Student: A tyrosine sits on one of the target's helices, offering both an aromatic face and a hydroxyl. The protein is an Aeromonas antitoxin with an Xre/MbcA/ParS toxin-binding domain.

Target: MGAHLWIVAGVAPGIIHRLAELMNTDSGLICRLAGISRSTVARKLRIEAPLSISQGTRVYGVVQALDAVLSLHEHDTTRAISWLSRPAWGLGGIAPAEVLTTQMGVLAVVDLVGRIRHGVCV

Starting minibinder: ETPKEKEMARLERKIILYEIEIDLYAQEIAAIRESGSGDEEEIEELKRLIEADKKKIERLREEYERVKNS

Predicted structure:
Amino acid sequence: MGAHLWIVAGVAPGIIHRLAELMNTDSGLICRLAGISRSTVARKLRIEAPLSISQGTRVYGVVQALDAVLSLHEHDTTRAISWLSRPAWGLGGIAPAEVLTTQMGVLAVVDLVGRIRHGVCV
Amino acid sequence: ETPKEKEMARLERKIILYEIEIDLYAQEIAAIRESGSGDEEEIEELKRLIEADKKKIERLREEYERVKNS
């Protein structure tokens, strides 16, 4: 079938819903983490359009951060989401969920997880 | 969630990372071609990166099936 749609390359907006299911949460959370409005995702699904480069890059970063946070919490999705929503001392009092819209924020969260895994005193 | 279900979800998240990366590489190839730059060396490198990621996905899908059937 129609190679033309997948040749217009890019990240499929349906990835948002796949991630929500894997996290046992609603897609609104994934949208908020990635800084993509729910209406944008819905529209792109209807017209079968990919996410923009910027949007796809942000989704990639969100998955990187989620994977790191889940590894810290024994892959418990409820604990991982709770941790993301609470202000973090290591982020200057900003919740990790608020910074995942930028690659610097994603890297900061992944670095914070790495520091916690190795302990402050190590 | 059981340990088996957690491992399957972990593997699927890894697959998603590589799938997204492939899509971003494909987008870059399209952008280079539309620019008319003709930078064939960059396009070939991106193609190699895509193929490497496809192989990683294949291995992850095999592992996913092993876990599922264990």
């Amino acid at each position: 079938m129609g190679a033309h749609l997948w040749i217009v390359a890019g990240v499929a907006p349906g990835i948002i819903h796949r991630l929500a299911e894997l996290m046992n949460t609603d897609s609104g959370l994934i949208c908020r983490l990635a800084g993509i409005s729910r209406s944008t995702v819905a529209r792109k699904l209807r017209i079968e359009a990919p996410l923009s480069i910027s949007q796809g890059t942000r989704v990639y970063g969100v998955v990187q951060a989620l994977d790191a946070v889940l590894s810290l919490h024994e892959h418990d999705t409820t604990r991982a989401i709770s941790w993301l929503s609470r202000p973090a001392w290591g982020l200057g009092g900003i919740a990790p969920a608020e910074v995942l819209t930028t690659q610097m924020g994603v890297l900061a969260v992944v670095d914070l997880v790495g520091r916690i895994r190795h302990g402050v005193c190590v | 969630e059981t340990p088996k279900e957690k491992e399957m979800a972990r593997l699927e998240r890894k697959i998603i990372l590589y799938e997204i990366e492939i899509d971003l590489y494909a987008q870059e190839i399209a952008a280079i071609r539309e620019s008319g730059s003709g930078d064939e060396e960059e396009i070939e490198e991106l193609k190699r990166l895509i193929e490497a990621d496809k192989k990683k996905i294949e291995r992850l899908r095999e592992e996913y099936e092993r876990v599922k059937n264990s």

Tutor: That is target Tyr60, and the binder's first helix lies across it. Every structure and outcome here is predicted, not measured. Each trial changes the binder and is compared with the parent sequence, the best so far.

Student: Any binding benefit from Ile16Lys with Leu24Met?

Tutor: None; they are a large predicted liability, with no reliable placement for the binder. Ile16 lay against target Ile15, Arg18 and Leu19, and Leu24 against Val11 and Gly56. A positive charge probably suits that first patch poorly, though neither change is isolated.

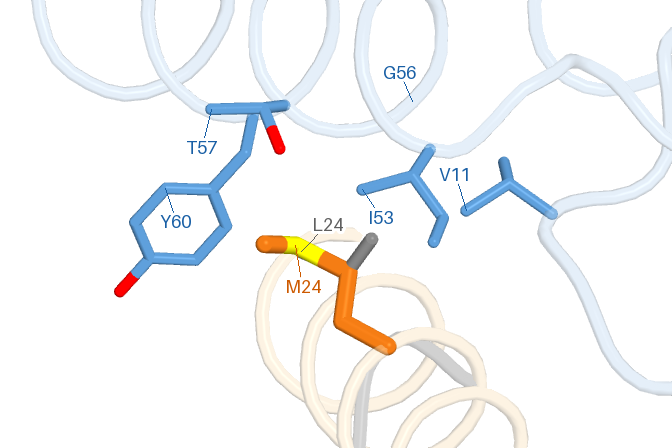
Leu24Met overlaid on the parent's pose near target Val11 and Gly56, with the old side chain gray, the new orange and target residues blue. Dashes in these pictures mark polar contacts in a single prediction; the text counts only contacts that most of the models share.

Student: What's the likely effect of Ile16Tyr with Glu21Val?

Tutor: Likely a large loss in binding, with no dependable pose. Tyrosine may be too bulky for Ile16's place beside target Ile15, while valine removes a carboxylate that grazed Tyr60.

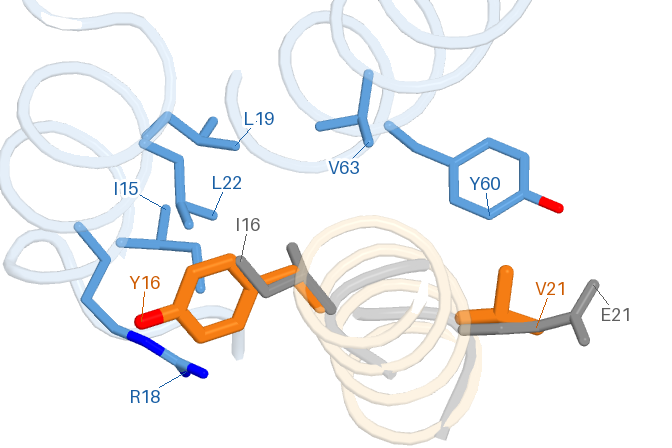
Ile16Tyr and Glu21Val overlaid on the parent's pose, near target Ile15, Arg18 and Tyr60.

Student: Rate Lys6Tyr for binding.

Tutor: Neutral, most likely. The ring keeps lysine's contact with target His75 but loses its hydrogen bond to the Glu74 backbone, and binder Arg13 loses one to His75. Those bonds seem dispensable, and the parent sequence stays.

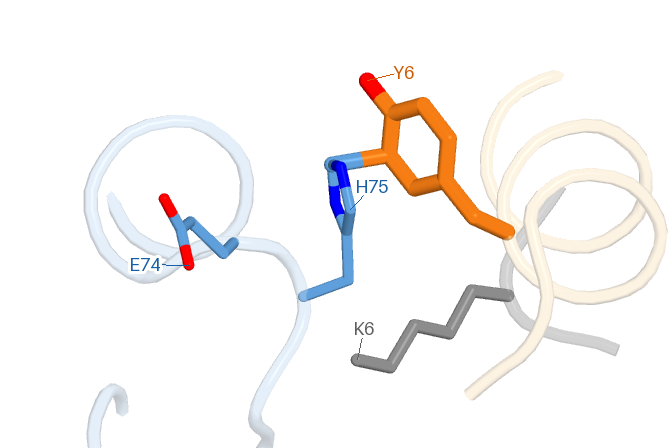
Lys6Tyr beside target Glu74 and His75.

Student: Say what Ile20Tyr with Gln27Ile does to the interaction.

Tutor: It is predicted to loosen greatly, leaving the pose uncertain. Ile20 nestled among target Val11, Ile15 and Tyr60, where tyrosine may not fit. Gln27 hydrogen-bonded to the target backbone at Ala9 and Leu51, which an isoleucine side chain cannot do.

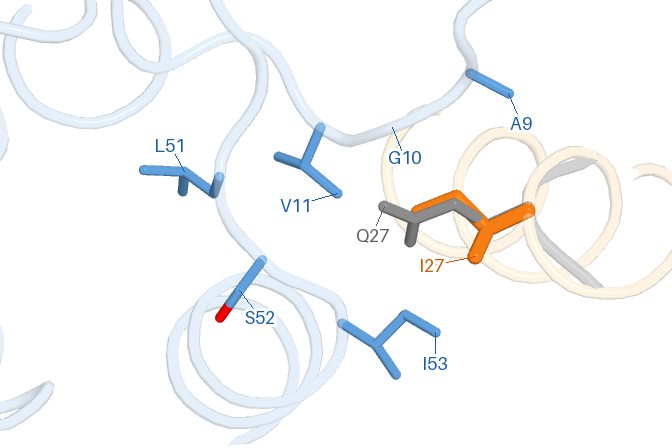
Gln27Ile overlaid on the parent's pose, near target Ala9 and Leu51.

Student: How do Ile20Met and Asp23Gly change affinity?

Tutor: They probably raise it, and both carry forward. Methionine keeps isoleucine's partners and also reaches target Val59 and Val63, while binder Glu21 settles against Tyr60. Glycine removes a charge that pressed on target Gly10 and Val11, perhaps relieving an awkward fit. Either could be responsible.

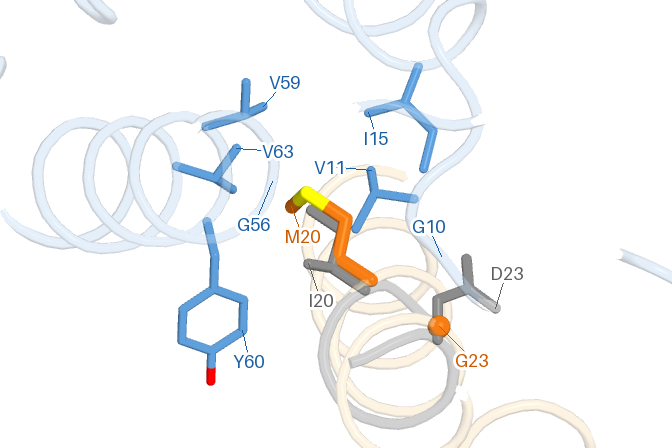
Ile20Met and Asp23Gly near target Gly10, Val11, Val59 and Val63.

Student: Any benefit from Ala9Ile with Leu24Ile?

Tutor: None; binding is predicted to weaken. Binder Ile9 makes fuller contact with target Leu22, and Ile24 keeps leucine's partners, Val11, Gly56 and Tyr60. Binder Arg13 loses its bond to His75, but that also happened harmlessly with Lys6Tyr, so the contacts explain little.

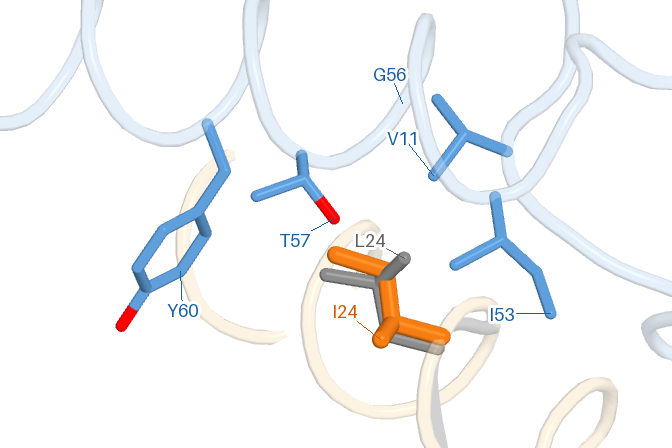
Leu24Ile near target Val11, Gly56 and Tyr60.

Student: What's the likely effect of Glu12Asp with Gly23Asp?

Tutor: Likely a loss in binding. The shorter Asp12 still touches target Leu22 but loses the salt bridge to Arg18. Asp23 puts a charge back against target Gly10 and Val11. Both are plausible costs.

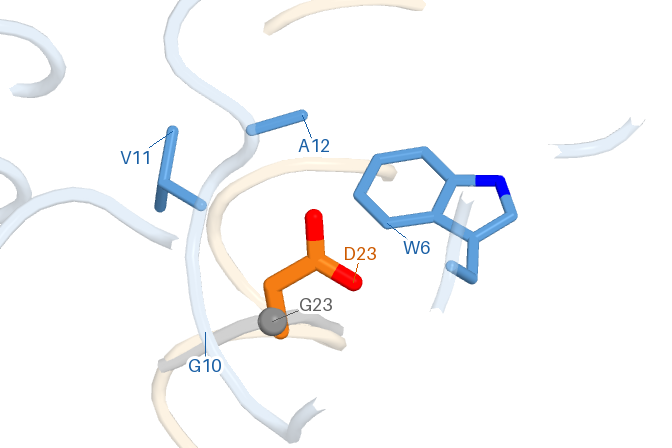
Gly23Asp beside target Gly10 and Val11.

Student: Rate Leu17Val with Glu21Arg.

Tutor: Very harmful, most likely. Valine still touches target Tyr60 and Val63, though its shorter side chain may fill the space less well. Arginine lies against Tyr60 but loses the hydrogen bond that Glu21 makes to it in the parent sequence.

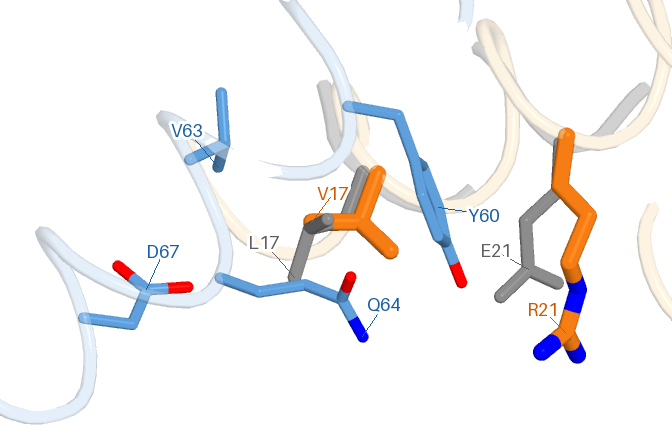
Leu17Val and Glu21Arg near target Tyr60 and Val63.

Student: Say what Leu24Gln with Glu28Arg does to the interaction.

Tutor: It tightens in the prediction, and both changes join the parent sequence. Leucine's packing on target Val11, Gly56 and Tyr60 gives way to glutamine's light touch on those and Thr57. Neither residue at binder position 28 holds a target contact, so the gain has no clear structural explanation.

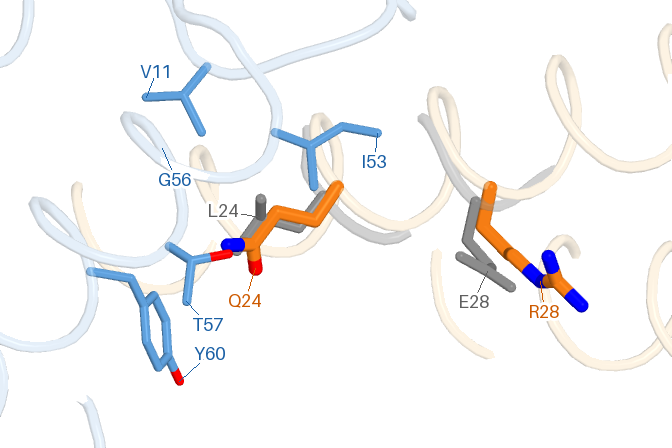
Leu24Gln and Glu28Arg, with target Val11, Gly56, Thr57 and Tyr60.

Student: How do Gln24Met and Ala26Tyr change affinity?

Tutor: They probably leave it unchanged. Methionine sits more firmly on target Val11 and Tyr60, and tyrosine adds target Val8 to alanine's contact with Ala9. The extra hydrophobic contact brings no evident gain, and neither is kept.

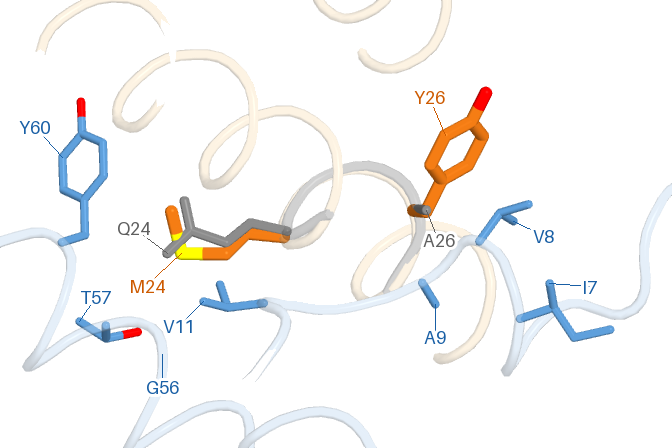
Gln24Met and Ala26Tyr near target Val8, Ala9, Val11 and Tyr60.

Student: Any benefit from Gln27Ala with Lys54Leu?

Tutor: None; they are a predicted liability. Alanine only brushes target Ala9 and Gly10, where glutamine rested. Leu54, on the binder's second helix, gains a contact with target Trp6, which may not make up for the thinner coverage of that loop.

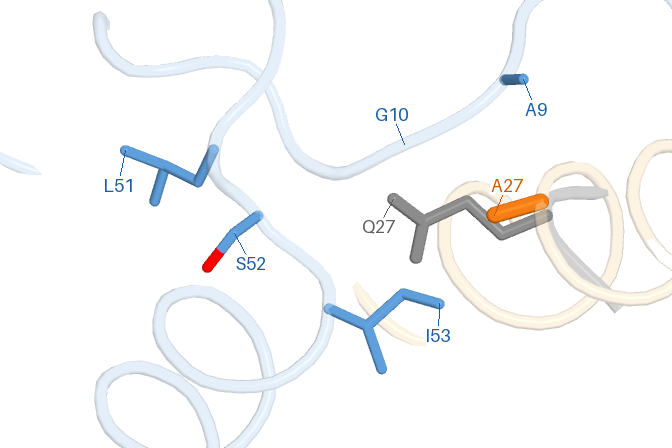
Gln27Ala near target Ala9 and Gly10.

Student: What's the likely effect of Gln24Ser?

Tutor: Likely a loss in binding. Serine retains only a faint contact with target Val11, giving up Gly56, Thr57 and Tyr60. Both side chains are polar, so this position appears to need reach.

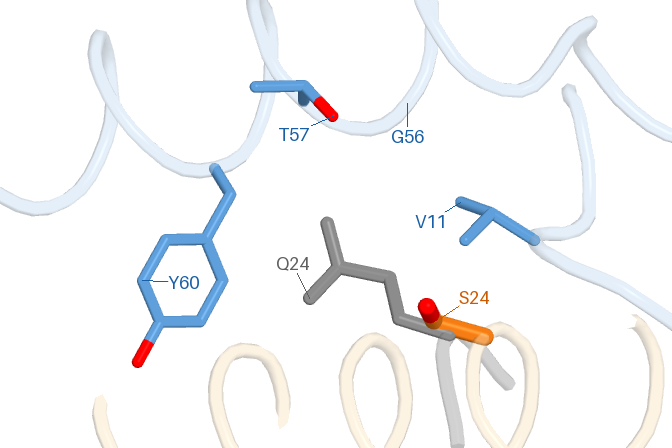
Gln24Ser near target Val11, Gly56, Thr57 and Tyr60.

Student: Rate Arg10Ser with Glu19Gln.

Tutor: Harmful, most likely. Serine scarcely reaches target His75, which arginine lay against. Glutamine has glutamate's size without its charge, and the salt bridge to target Arg18 disappears. Either loss could matter.

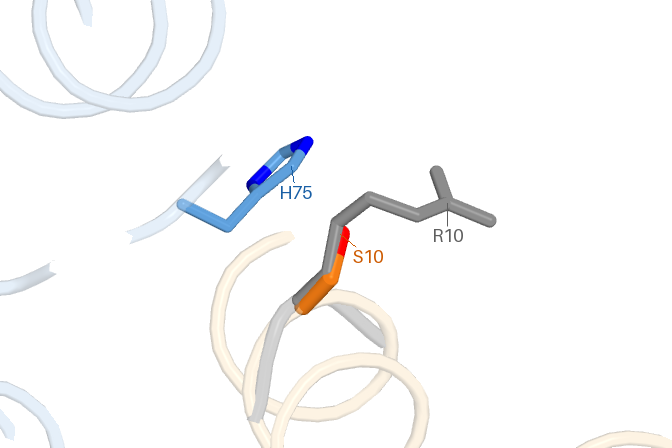
Arg10Ser beside target His75.

Student: Say what Met20Ile does to the interaction.

Tutor: It is predicted to tighten, so isoleucine returns to the parent sequence. It gives up target Val63 but keeps Val11, Ile15, Val59 and Tyr60, and binder Gln24 now hydrogen-bonds to Thr57 and the Ile53 backbone. The compact, branched side chain may seat the helix better. This also suggests Asp23Gly drove the earlier gain, though the surrounding sequence has since changed.

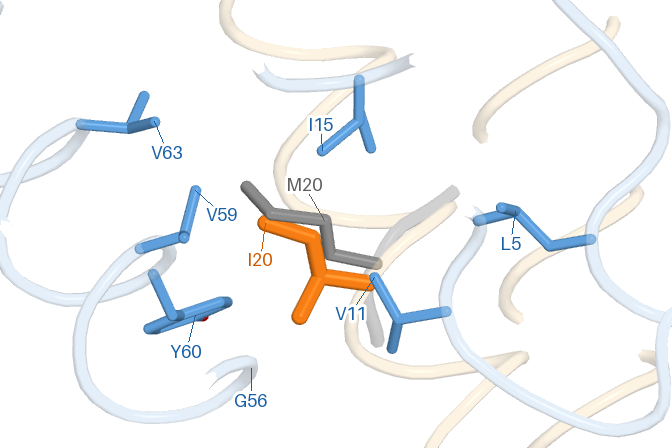
Met20Ile among target Val11, Ile15, Val59, Tyr60 and Val63.

Student: How do Ile20Leu and Gly23Pro change affinity?

Tutor: They probably lower it sharply. Leucine keeps isoleucine's partners, and proline only skims target Ala9 and Val11. Binder Leu17 gains target Gln64, but Lys6 and Gln24 lose their bonds to the target backbone, and Arg13 leaves Leu19. Proline lacks the amide hydrogen a helix needs, so distortion is a reasonable guess.

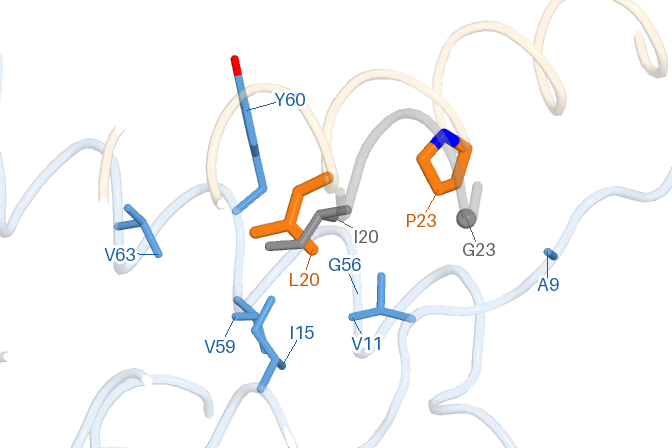
Ile20Leu and Gly23Pro near target Ala9, Val11, Ile15 and Tyr60.

Student: Any benefit from Lys14Tyr with Glu21Arg?

Tutor: None; weaker binding is expected. Tyrosine trades a salt bridge with target Asp67 for a hydrogen bond and packing. Arginine again loses the bond to Tyr60, and binder Gln24 lets go of the Ile53 backbone. Both trials with Arg21 fare poorly, but neither tests it alone.

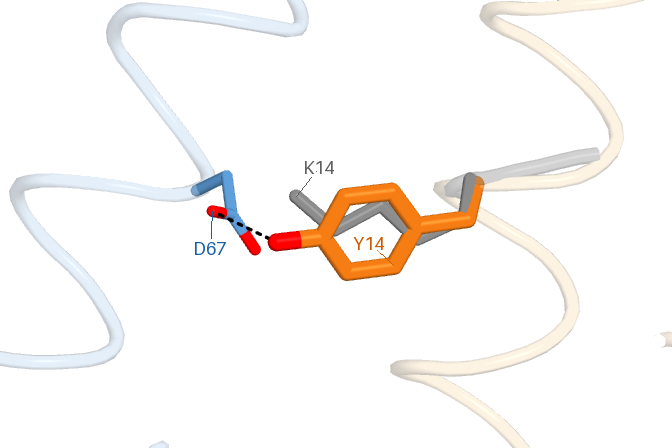
Lys14Tyr beside target Asp67.

Student: What's the likely effect of Arg10Pro?

Tutor: Likely a loss in binding. Like serine, proline hardly reaches target His75. Binder Lys6 also loses its bond to the Glu74 backbone, and Arg13 its contact with Leu22. Lost reach may be compounded by strain in the helix.

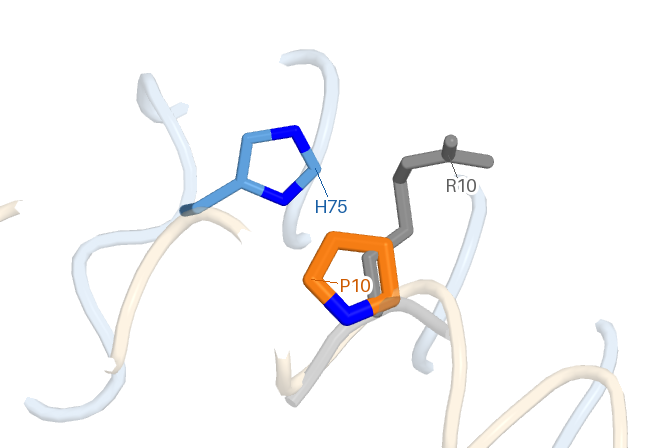
Arg10Pro beside target His75.

Student: Rate Glu19Val with Arg61Gln.

Tutor: Very harmful, most likely, with no trustworthy pose. Valine cannot replace Glu19's salt bridge to target Arg18. Binder Arg61 had no lasting target contact, which makes position 19 the likelier cause.

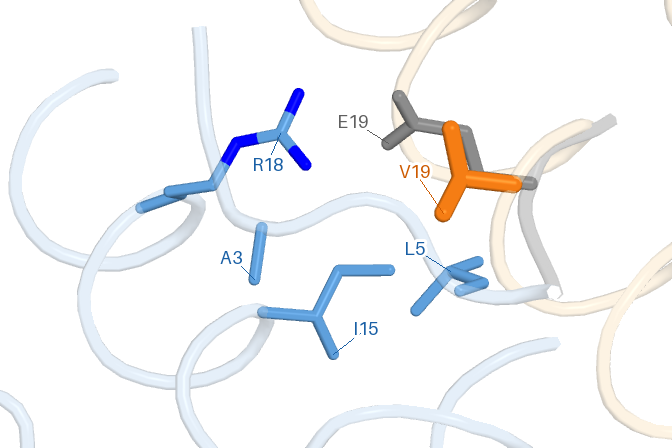
Glu19Val overlaid on the parent's pose, near target Ile15 and Arg18.

Student: Say what Arg61Lys does to the interaction.

Tutor: Nothing notable; it is predicted to hold. The charge is conserved, and neither side chain on this second helix steadily engages the target. The parent sequence stays.

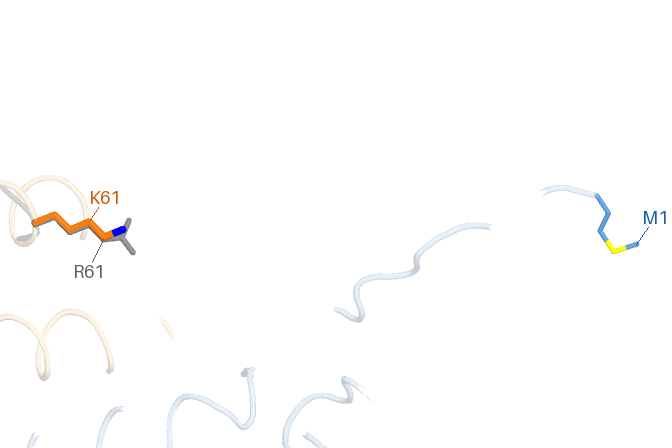
Arg61Lys, with target Met1.

Student: Which design comes out best, and what does this target want?

Tutor: The best carries Asp23Gly, Leu24Gln and Glu28Arg. It has a confidently modelled interface and far better predicted binding than the start.

Final design: ETPKEKEMARLERKIILYEIEIGQYAQRIAAIRESGSGDEEEIEELKRLIEADKKKIERLREEYERVKNS

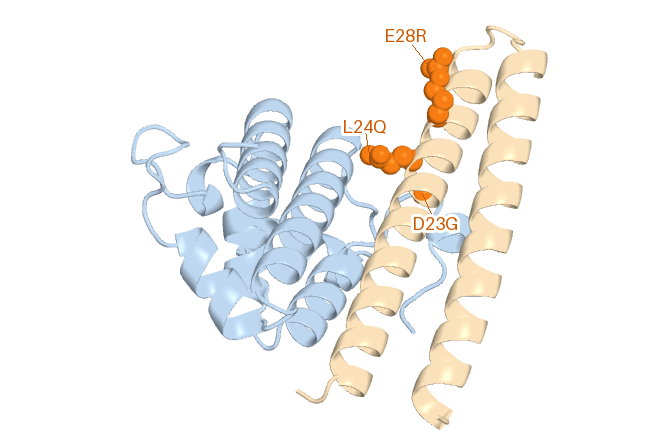
The final complex, with the target pale blue, the binder pale orange and side chains that differ from the start as orange spheres.

Tutor: The predictions favor one helix with an aliphatic center: binder Ile16 against target Ile15 and Arg18, Leu17 against Tyr60 and Val63, and Ile20 among Val11, Ile15, Val59 and Tyr60. Around it, they favor binder Glu12 and Glu19 pairing with target Arg18, Arg13 and Lys14 pairing with Asp67, and Arg10 reaching His75.

Further along, they favor binder Glu21 bonding to target Tyr60, glycine at 23 beside the Gly10 loop, and glutamines at 24 and 27 bonding to Thr57 and the nearby backbone. Binder positions 6 and 61 tolerate the changes tried.

Avoid proline in this helix, lysine at 16, tyrosine at 16 or 20, arginine at 21, short side chains at 10, 24 or 27, and losing the salt bridges. Many of these cautions come from paired changes, so individual blame remains an inference.